Side-chain edits to a nanobody modelled against a DUF2294 domain-containing protein

The starting design was a 124-residue nanobody (VHH), modelled with its framework, CDR2 and CDR3 against a largely helical face of a DUF2294 domain-containing protein from Eubacteriales. All structures and outcomes below were computed, and none was measured in an assay. Residues are numbered sequentially along each chain, not by an antibody scheme.

Target sequence: MQIGEFKQEIIRVNNKVNIEVFGQGLKSQRVEIFQDKILIIAHNNRVKMLSMVERTDNITSKIMDIALIMEFKDRFITAMEEHLGIKVLTHLKDYDPKSEISASVSILEKPVEELLPTIIVKK

Starting design: QVQLQESGGGLEQAGDSLRLSCAASGLTRRTIEAGWFRQAPGKEREFVAYILGNDILTYYTNSVKGRFTISRDNAKNTVYLQMNSLKPEDTAVYYCAREGEEDDDGDGPQEVYWGQGTQVTVSS

This is the structural model for those sequences.
Amino acid sequence: MQIGEFKQEIIRVNNKVNIEVFGQGLKSQRVEIFQDKILIIAHNNRVKMLSMVERTDNITSKIMDIALIMEFKDRFITAMEEHLGIKVLTHLKDYDPKSEISASVSILEKPVEELLPTIIVKK
Amino acid sequence: QVQLQESGGGLEQAGDSLRLSCAASGLTRRTIEAGWFRQAPGKEREFVAYILGNDILTYYTNSVKGRFTISRDNAKNTVYLQMNSLKPEDTAVYYCAREGEEDDDGDGPQEVYWGQGTQVTVSS
Repeated sequence: MQIGEFKQEIIRVNNKVNIEVFGQGLKSQRVEIFQDKILIIAHNNRVKMLSMVERTDNITSKIMDIALIMEFKDRFITAMEEHLGIKVLTHLKDYDPKSEISASVSILEKPVEELLPTIIVKK
Repeated sequence: QVQLQESGGGLEQAGDSLRLSCAASGLTRRTIEAGWFRQAPGKEREFVAYILGNDILTYYTNSVKGRFTISRDNAKNTVYLQMNSLKPEDTAVYYCAREGEEDDDGDGPQEVYWGQGTQVTVSS
């Protein structure tokens, strides 16, 4: 698999997980690869009701944002293994509701260059 | 088209219990969020209770913790708010809210759907 194809598969997996967790697709994504790390910067529209919760209960809205991130992390790690056969050691993710930008770093077992020859896209 | 119908409001005494229901009609493929909000006269609409995403995580505003319980019956597409130990400060119009998509594609923007509201009045 070439690096460009691999980035496209990451975009598909990330978007699928976002739909499962947030009920909607990402507005945009950018994937950068640095050896054994995958960086993703994305625009994810905030769950609109959380903005309404925030107006009267700011702490609860933050806890709910964190709970969505924790669910996302677990599902993303599973999806990368199921769809690409890639073991993700950890997925570090944060989300800024004001800018609606998410950022994540996935830590892999090996540099991506060593994984590319062995990747088989699972259906 | 998604429509939400609240029911179960009324006039109660302090200490009483009341159960609100919110039945959805019309199908939304990705309506996974459900919550209750309330608005007292002269105040902004405030968060009361919420079910997040995957059905098991519930959140409450501090003033109702331990007294109110949100639940969902997926077979009936209905969300409930059990309100125990009612207080005069619980007097408000209660709104059911769901967030989801209007179309079937799964790529559309999330929209918030509101019920018409049901009045809860608690006298001392």

The binder's framework residues Phe37, Phe47 and Trp114 covered a helical patch made of target Met52, Val53 and Thr60, and its Glu44 formed a salt bridge with target Arg55. In CDR2, Tyr50, Leu52 and Tyr59 lay across a hydrophobic surface formed by target Met49, Ile63, Met64 and Leu68. In CDR3, Glu99 hydrogen-bonded to the backbone of target Lys48 and Met49, Gln110 reached the target loop at Gly23, and Glu111 paired with target Lys48. Each variant was made from, and compared with, the best design so far, called the incumbent.

1. The predicted binding outlook for Gly108→Asn was neutral. This CDR3 position made no persistent contact with the target as either glycine or asparagine, so the added amide apparently had nothing to engage. The starting design remained the incumbent.

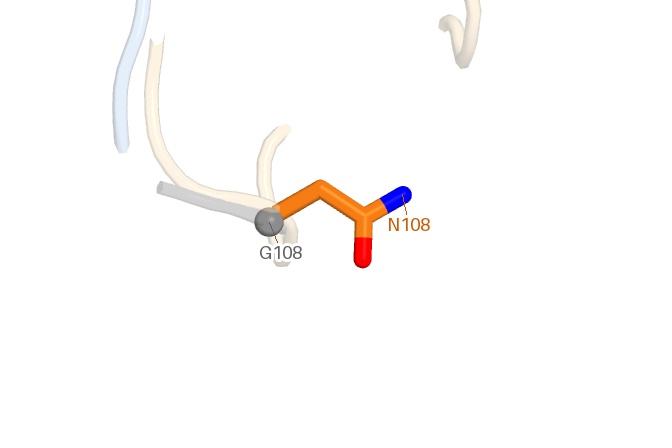
Gly108→Asn, with no target residue near enough to draw; close-ups show the old side chain in gray, the new one in orange and target residues in blue. In every panel, a dashed line is a polar contact in that particular model; a bond that most other predictions lack is treated as absent in the text.

2. Against the target, the variant combining Glu33→Asn and Tyr50→Met was predicted to perform far better than the incumbent. In CDR2, Met50 kept the tyrosine's contacts with target Met49 and Met64 and also reached Val53. A flexible, nonpolar side chain may fit among these residues more easily than a rigid ring. In CDR1, Glu33 had only grazed target Val47, and Asn33 grazed Val47 and Met49. Binder Ile32 and Leu57 gained contacts with target Gly23 and Ala67, respectively, while Glu111 lost its salt bridge. This comparison could not apportion the gain between the edits, and both were carried forward in the new incumbent.

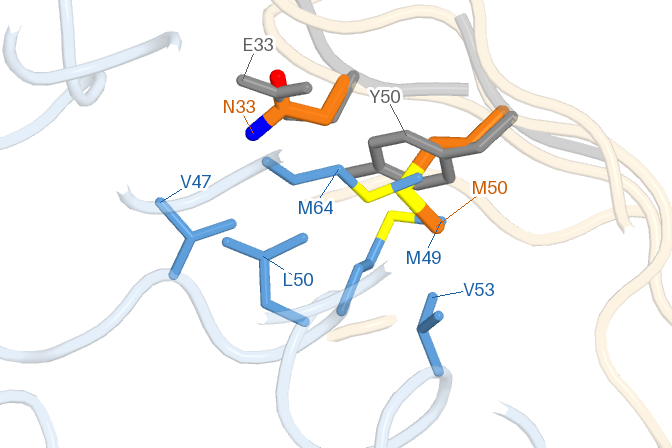
Tyr50→Met and Glu33→Asn, with target Val47, Met49, Leu50, Val53 and Met64.

3. The Glu99→Asp variant showed essentially unchanged predicted binding. The shorter CDR3 side chain still touched target Met49, but lost the contact with Val47 and the hydrogen bonds to the backbone of Lys48 and Met49. Those bonds therefore seemed dispensable, at least while a carboxylate remained near the positively charged lysine. Glu99 was retained.

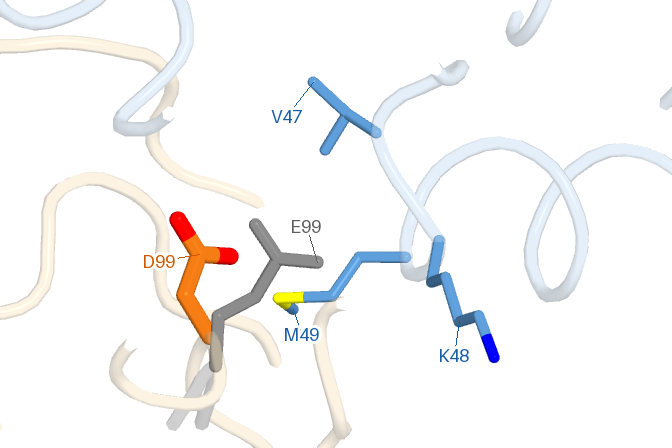
Glu99→Asp, with target Val47, Lys48 and Met49.

4. When Glu99→Leu was compared with the incumbent, its predicted binding was judged far worse. Leucine could not form the glutamate's hydrogen bonds and only brushed target Val47 and Met49; binder Leu57 also left target Ala67. Because aspartate had lost the same bonds without penalty, the likelier cause was the removal of a charged, polar group. The edit was discarded.

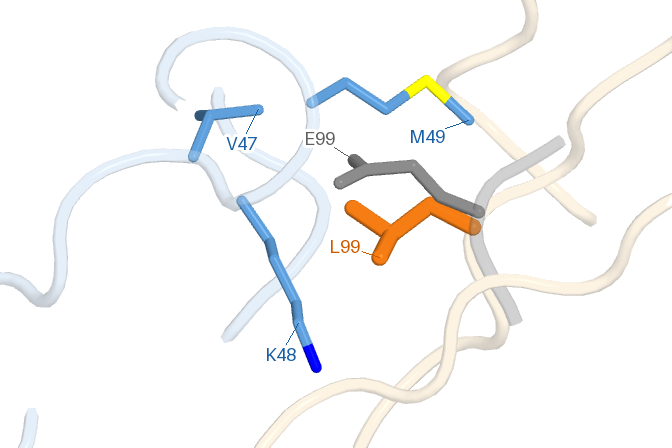
Glu99→Leu, with target Val47, Lys48 and Met49.

5. For Ile32→Val together with Ala97→Glu, the predicted binding outlook was negative. In CDR1, Ile32 had rested against target Gly23, whereas the smaller valine only skimmed Ile19, Phe22 and Gly23. At the base of CDR3, Glu97 pressed on target Met49, which alanine had scarcely reached. Binder Val112 lost its contact with that methionine, and Met50 shifted from target Val53 to Leu50. A carboxylate may have been poorly suited to this nonpolar spot, but the edits were not separated, and neither was kept.

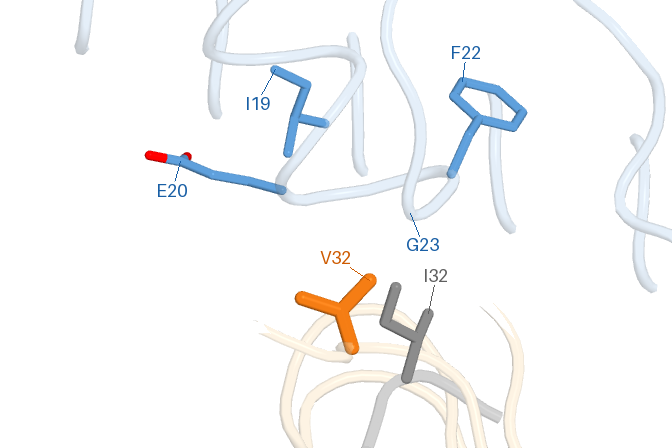
Ile32→Val, with target Ile19, Glu20, Phe22 and Gly23.

6. Against the target, the Gly108→Gln variant was predicted to perform on par with the incumbent. Although longer than the asparagine tried earlier, glutamine likewise found no lasting partner on the target. Gly108 was retained.

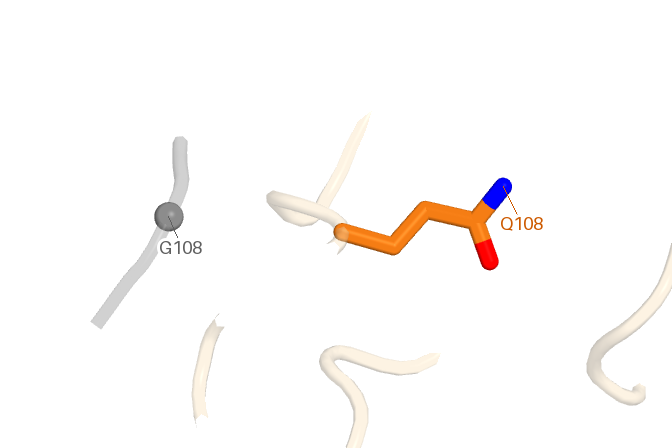
Gly108→Gln, with the old binder laid onto the new pose and no target residue near enough to draw.

7. The Pro109→Ala variant showed about the same predicted binding. Neither residue held a contact with the target, and the result suggested that the proline's constraint on the CDR3 backbone mattered little. The incumbent stood.

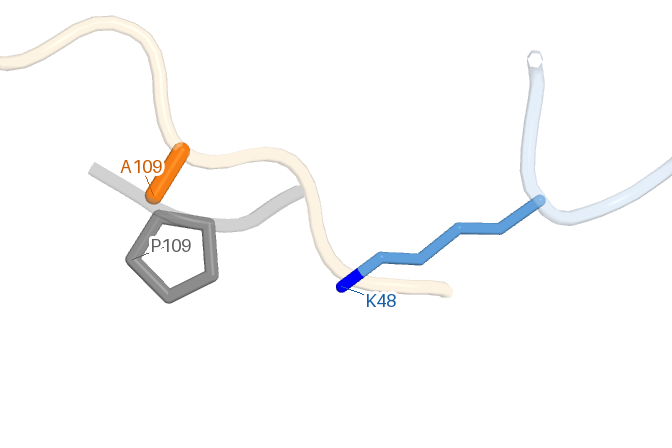
Pro109→Ala, with target Lys48.

8. Set against the incumbent, Glu99→Phe was judged far worse in predicted binding. The ring kept contact with target Val47 and Met49 but offered no hydrogen bonds to the target backbone. The hydrophobic contacts also rearranged: binder Phe47 and Leu52 lost target Met64, and Met50 lost target Val53, although Phe37 gained Met49. As with leucine, nonpolar bulk appeared to be no substitute for an acidic group, and the edit was dropped.

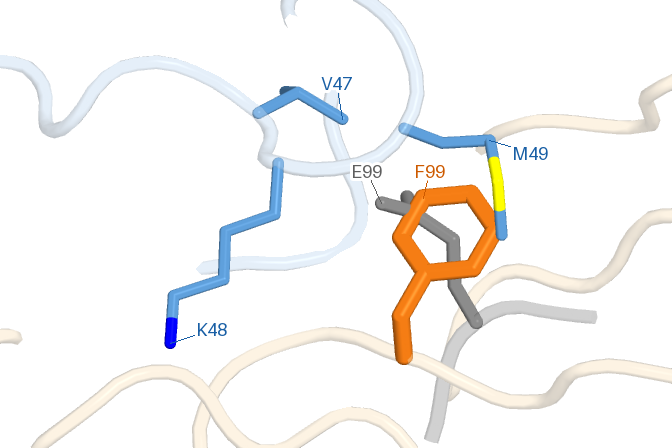
Glu99→Phe, with target Val47, Lys48 and Met49.

9. The predicted binding outlook for Ile32→Val with Ile56→Pro was neutral. Val32 gave up the contact with target Gly23, and Pro56, in CDR2, gave up the isoleucine's contact with target Glu71. Meanwhile, binder Phe47 and Thr61 engaged target Asp57, and Glu111 regained its salt bridge with target Lys48. Gains and losses may have cancelled, or these contacts may have counted for little. Neither edit was adopted, though their tolerance cast some suspicion on Glu97 in variant 5.

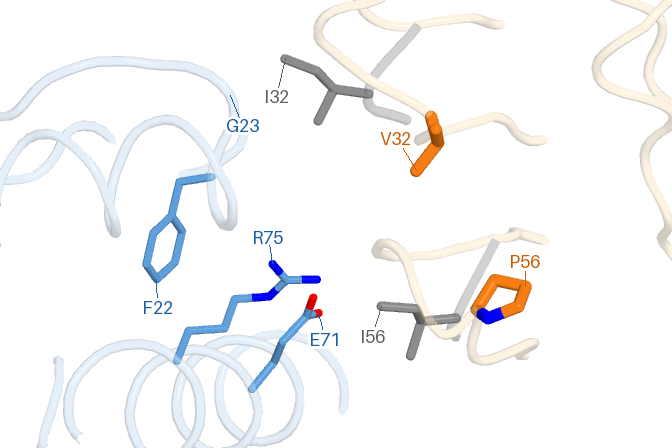
Ile32→Val and Ile56→Pro, with target Phe22, Gly23, Glu71 and Arg75.

10. Against the target, the Pro109→Glu variant was predicted to perform better than the incumbent. Where proline had made no lasting contact, glutamate formed a salt bridge with target Lys48. Binder Glu102 gained a backbone-to-backbone hydrogen bond with target Gly23, Phe47 and Thr61 engaged target Asp57, and Leu57 lost target Ala67. Since alanine here had been neutral, the gain probably came from adding the carboxylate rather than removing the proline. This variant, carrying Asn33, Met50 and Glu109, became the incumbent.

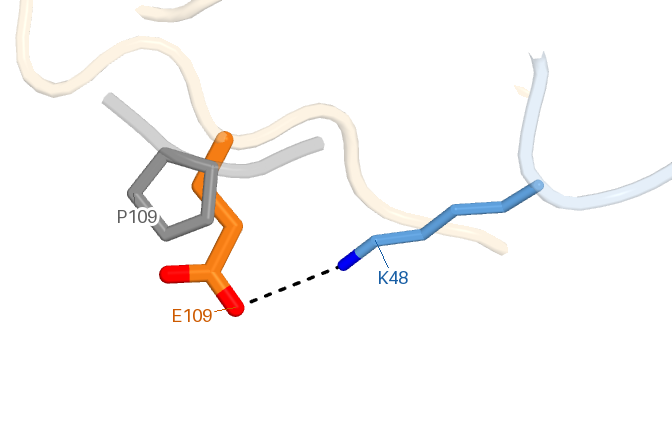
Pro109→Glu, with target Lys48.

11. The variant pairing Met50→Tyr with Gln110→Ser showed poorer predicted binding. Tyr50 touched target Leu50 as well as Met49 and Met64. In CDR3, Ser110 kept the backbone hydrogen bond to target Lys48 and bonded to Gln24, but lost the glutamine's bond to the Phe22 backbone and its packing along Gly23 and Gln24. In the framework, Phe37 lost target Val53, and Glu44 and Phe47 lost contacts with target Thr56. The binder seemed to sit differently on the helix, though either edit could have been responsible. Both were discarded.

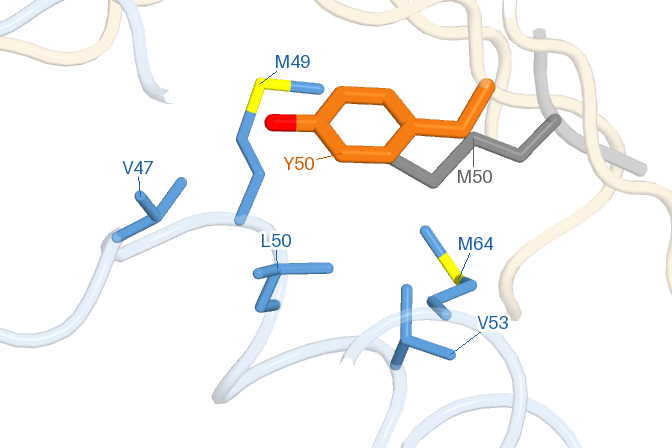
Met50→Tyr, with target Val47, Met49, Leu50, Val53 and Met64.

12. Ile32→Thr with Glu102→Ile was compared with the incumbent, and its predicted binding was judged worse. Thr32 no longer reached target Gly23. In CDR3, Ile102 lay against target Gly23 and Gln24 but lacked the glutamate's hydrogen bonds to the backbone of Gly23 and Gly25. Binder Asp107 and Gln110 also lost their bonds to target Lys27 and Phe22, respectively. This glycine-rich target loop may prefer polar partners for its backbone, although a cost from Thr32 could not be excluded. Neither edit was kept.

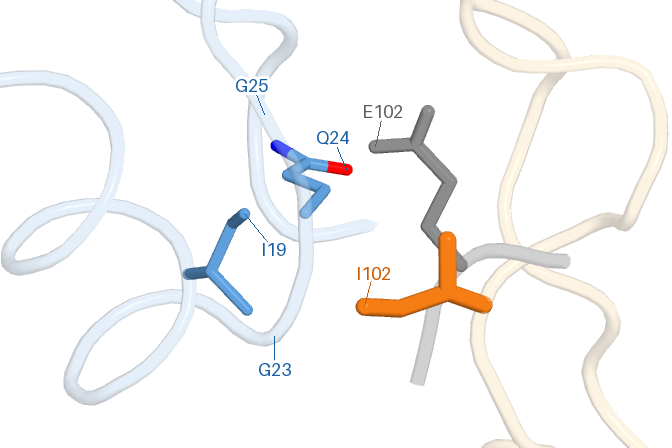
Glu102→Ile, with target Ile19, Gly23, Gln24 and Gly25.

13. For Met50→Tyr alone, the predicted binding outlook was strongly negative. Tyrosine again added target Leu50 to its contacts, but binder Phe47 and Leu52 lost target Met64, and Tyr59 exchanged target Thr60 for Ala67. The ring plausibly displaced its neighbours where methionine had accommodated them. This isolated reversal supported Met50 as a major contributor to the gain in variant 2. The contacts did not explain why the penalty was milder alongside Ser110. Met50 was retained.

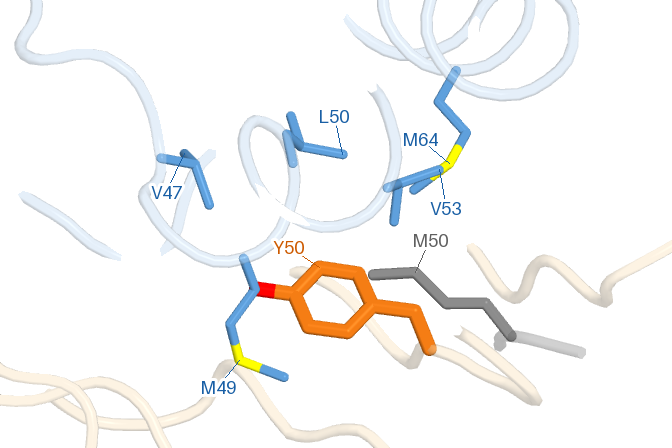
Met50→Tyr, with target Val47, Met49, Leu50, Val53 and Met64.

14. Against the target, the Asp107→Ser variant was predicted to perform worse than the incumbent. The backbone of Asp107, in CDR3, had hydrogen-bonded to Lys27 on a target strand, whereas serine held no contact. Binder Glu102 also lost its hold on target Gly23, Gln24 and Gly25. Because the bond at 107 came from the backbone, the aspartate side chain may have acted indirectly, by shaping CDR3 or drawing it toward the lysine. The edit was dropped.

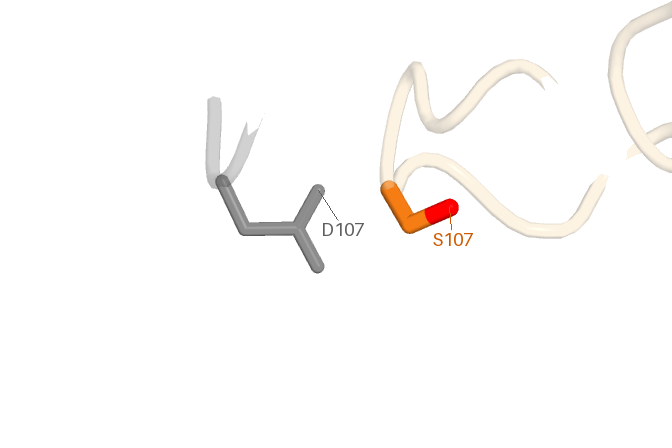
Asp107→Ser, with the old binder laid onto the new pose and no target residue near enough to draw.

15. The variant with Ala97→Arg and Gln110→His showed poorer predicted binding. Arg97 leaned on target Met49, while His110 touched only target Lys48, giving up the glutamine's hydrogen bonds and its contacts with the Gly23 loop. The whole pose shifted, and the binder lost the Glu44 salt bridge with target Arg55 and the Phe37 contact with Val53. Crowding at position 97 or weaker anchoring at 110 could each have moved it. Neither edit was carried forward.

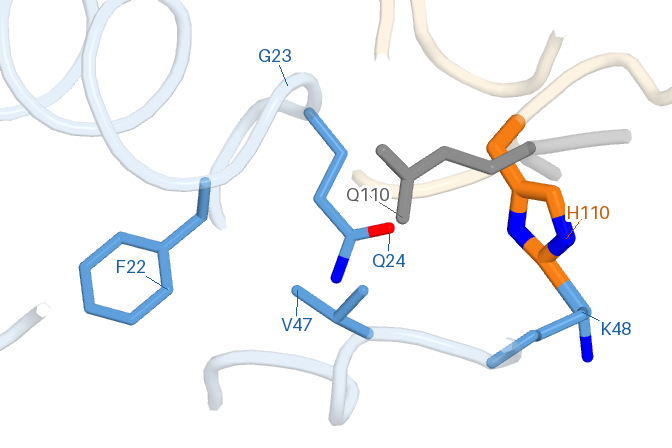
Gln110→His, with target Phe22, Gly23, Gln24, Val47 and Lys48.

16. Measured against the incumbent only by computation, Gly108→Ser with Glu109→Trp was judged worse in predicted binding. In the incumbent, Gly108 now made a backbone hydrogen bond to target Asn45, which serine did not. Trp109 rested on Asn45 but could not replace the salt bridge with target Lys48, and binder Glu46 and Phe47 lost contacts with target Thr56. Loss of the charge pair was consistent with variant 10, but the serine may also have contributed. Both edits were discarded.

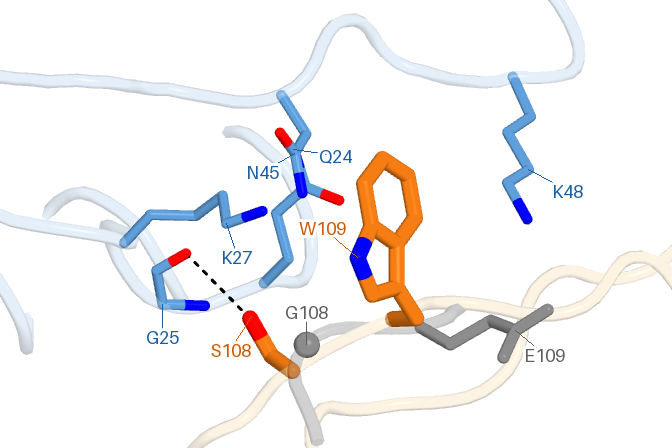
Glu109→Trp and Gly108→Ser, with target Gln24, Gly25, Lys27, Asn45 and Lys48.

17. The predicted binding outlook for Asn54→Tyr with Tyr59→Leu, both in CDR2, was negative. Asn54 had only grazed target Glu71, and tyrosine there found no stable contact. Tyr59 had spanned target Thr60, Ile63 and Met64, whereas leucine reached only Met64. Binder Glu44 also lost target Arg55 and Thr56, and Phe37 lost Val53. Reduced coverage of the helix was a plausible cause, though it was not tested alone. The incumbent stood.

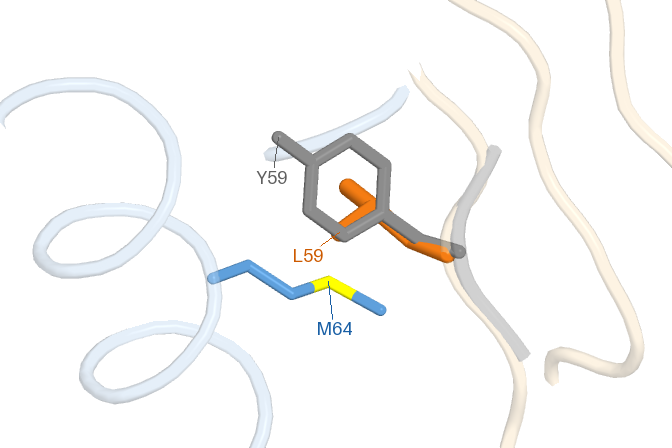
Tyr59→Leu, with target Met64 and the old binder laid onto the new pose.

The best design overall was variant 10, which differed from the start by Glu33→Asn, Tyr50→Met and Pro109→Glu. It was predicted to bind far better than the starting design, and its modelled interface was of moderate confidence.

Final design: QVQLQESGGGLEQAGDSLRLSCAASGLTRRTINAGWFRQAPGKEREFVAMILGNDILTYYTNSVKGRFTISRDNAKNTVYLQMNSLKPEDTAVYYCAREGEEDDDGDGEQEVYWGQGTQVTVSS

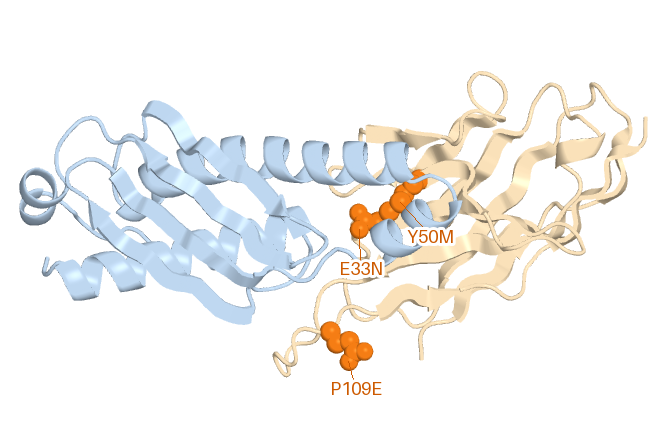
The whole final complex, with the target in pale blue, the binder in pale orange and the side chains that differ from the start as orange spheres.

The predictions favored a binder that covered the target's hydrophobic helical face without crowding it. Binder Phe37, Phe47, Met50, Leu52, Tyr59, Val112 and Trp114 supplied that cover over target Met49, Met52, Val53, Ile63, Met64 and Leu68, bordered by the Glu44 salt bridge to target Arg55. The clearest preference in this group was for flexible methionine over tyrosine at position 50. Paired edits also pointed, less firmly, to keeping the aromatic Tyr59 and avoiding large charged residues at 97. The separate value of Asn33 remained unknown.

Around target Lys48, the predictions favored acidic side chains: glutamate or aspartate at binder position 99, where leucine and phenylalanine were heavily penalized, and glutamate at 109. Along the target stretch from Phe22 to Lys27, they favored keeping the polar CDR3 residues that made hydrogen bonds there, namely Asp107 and, on the weaker evidence of paired edits, Glu102 and Gln110. Adding an amide at 108, where it reached no partner, brought no predicted benefit.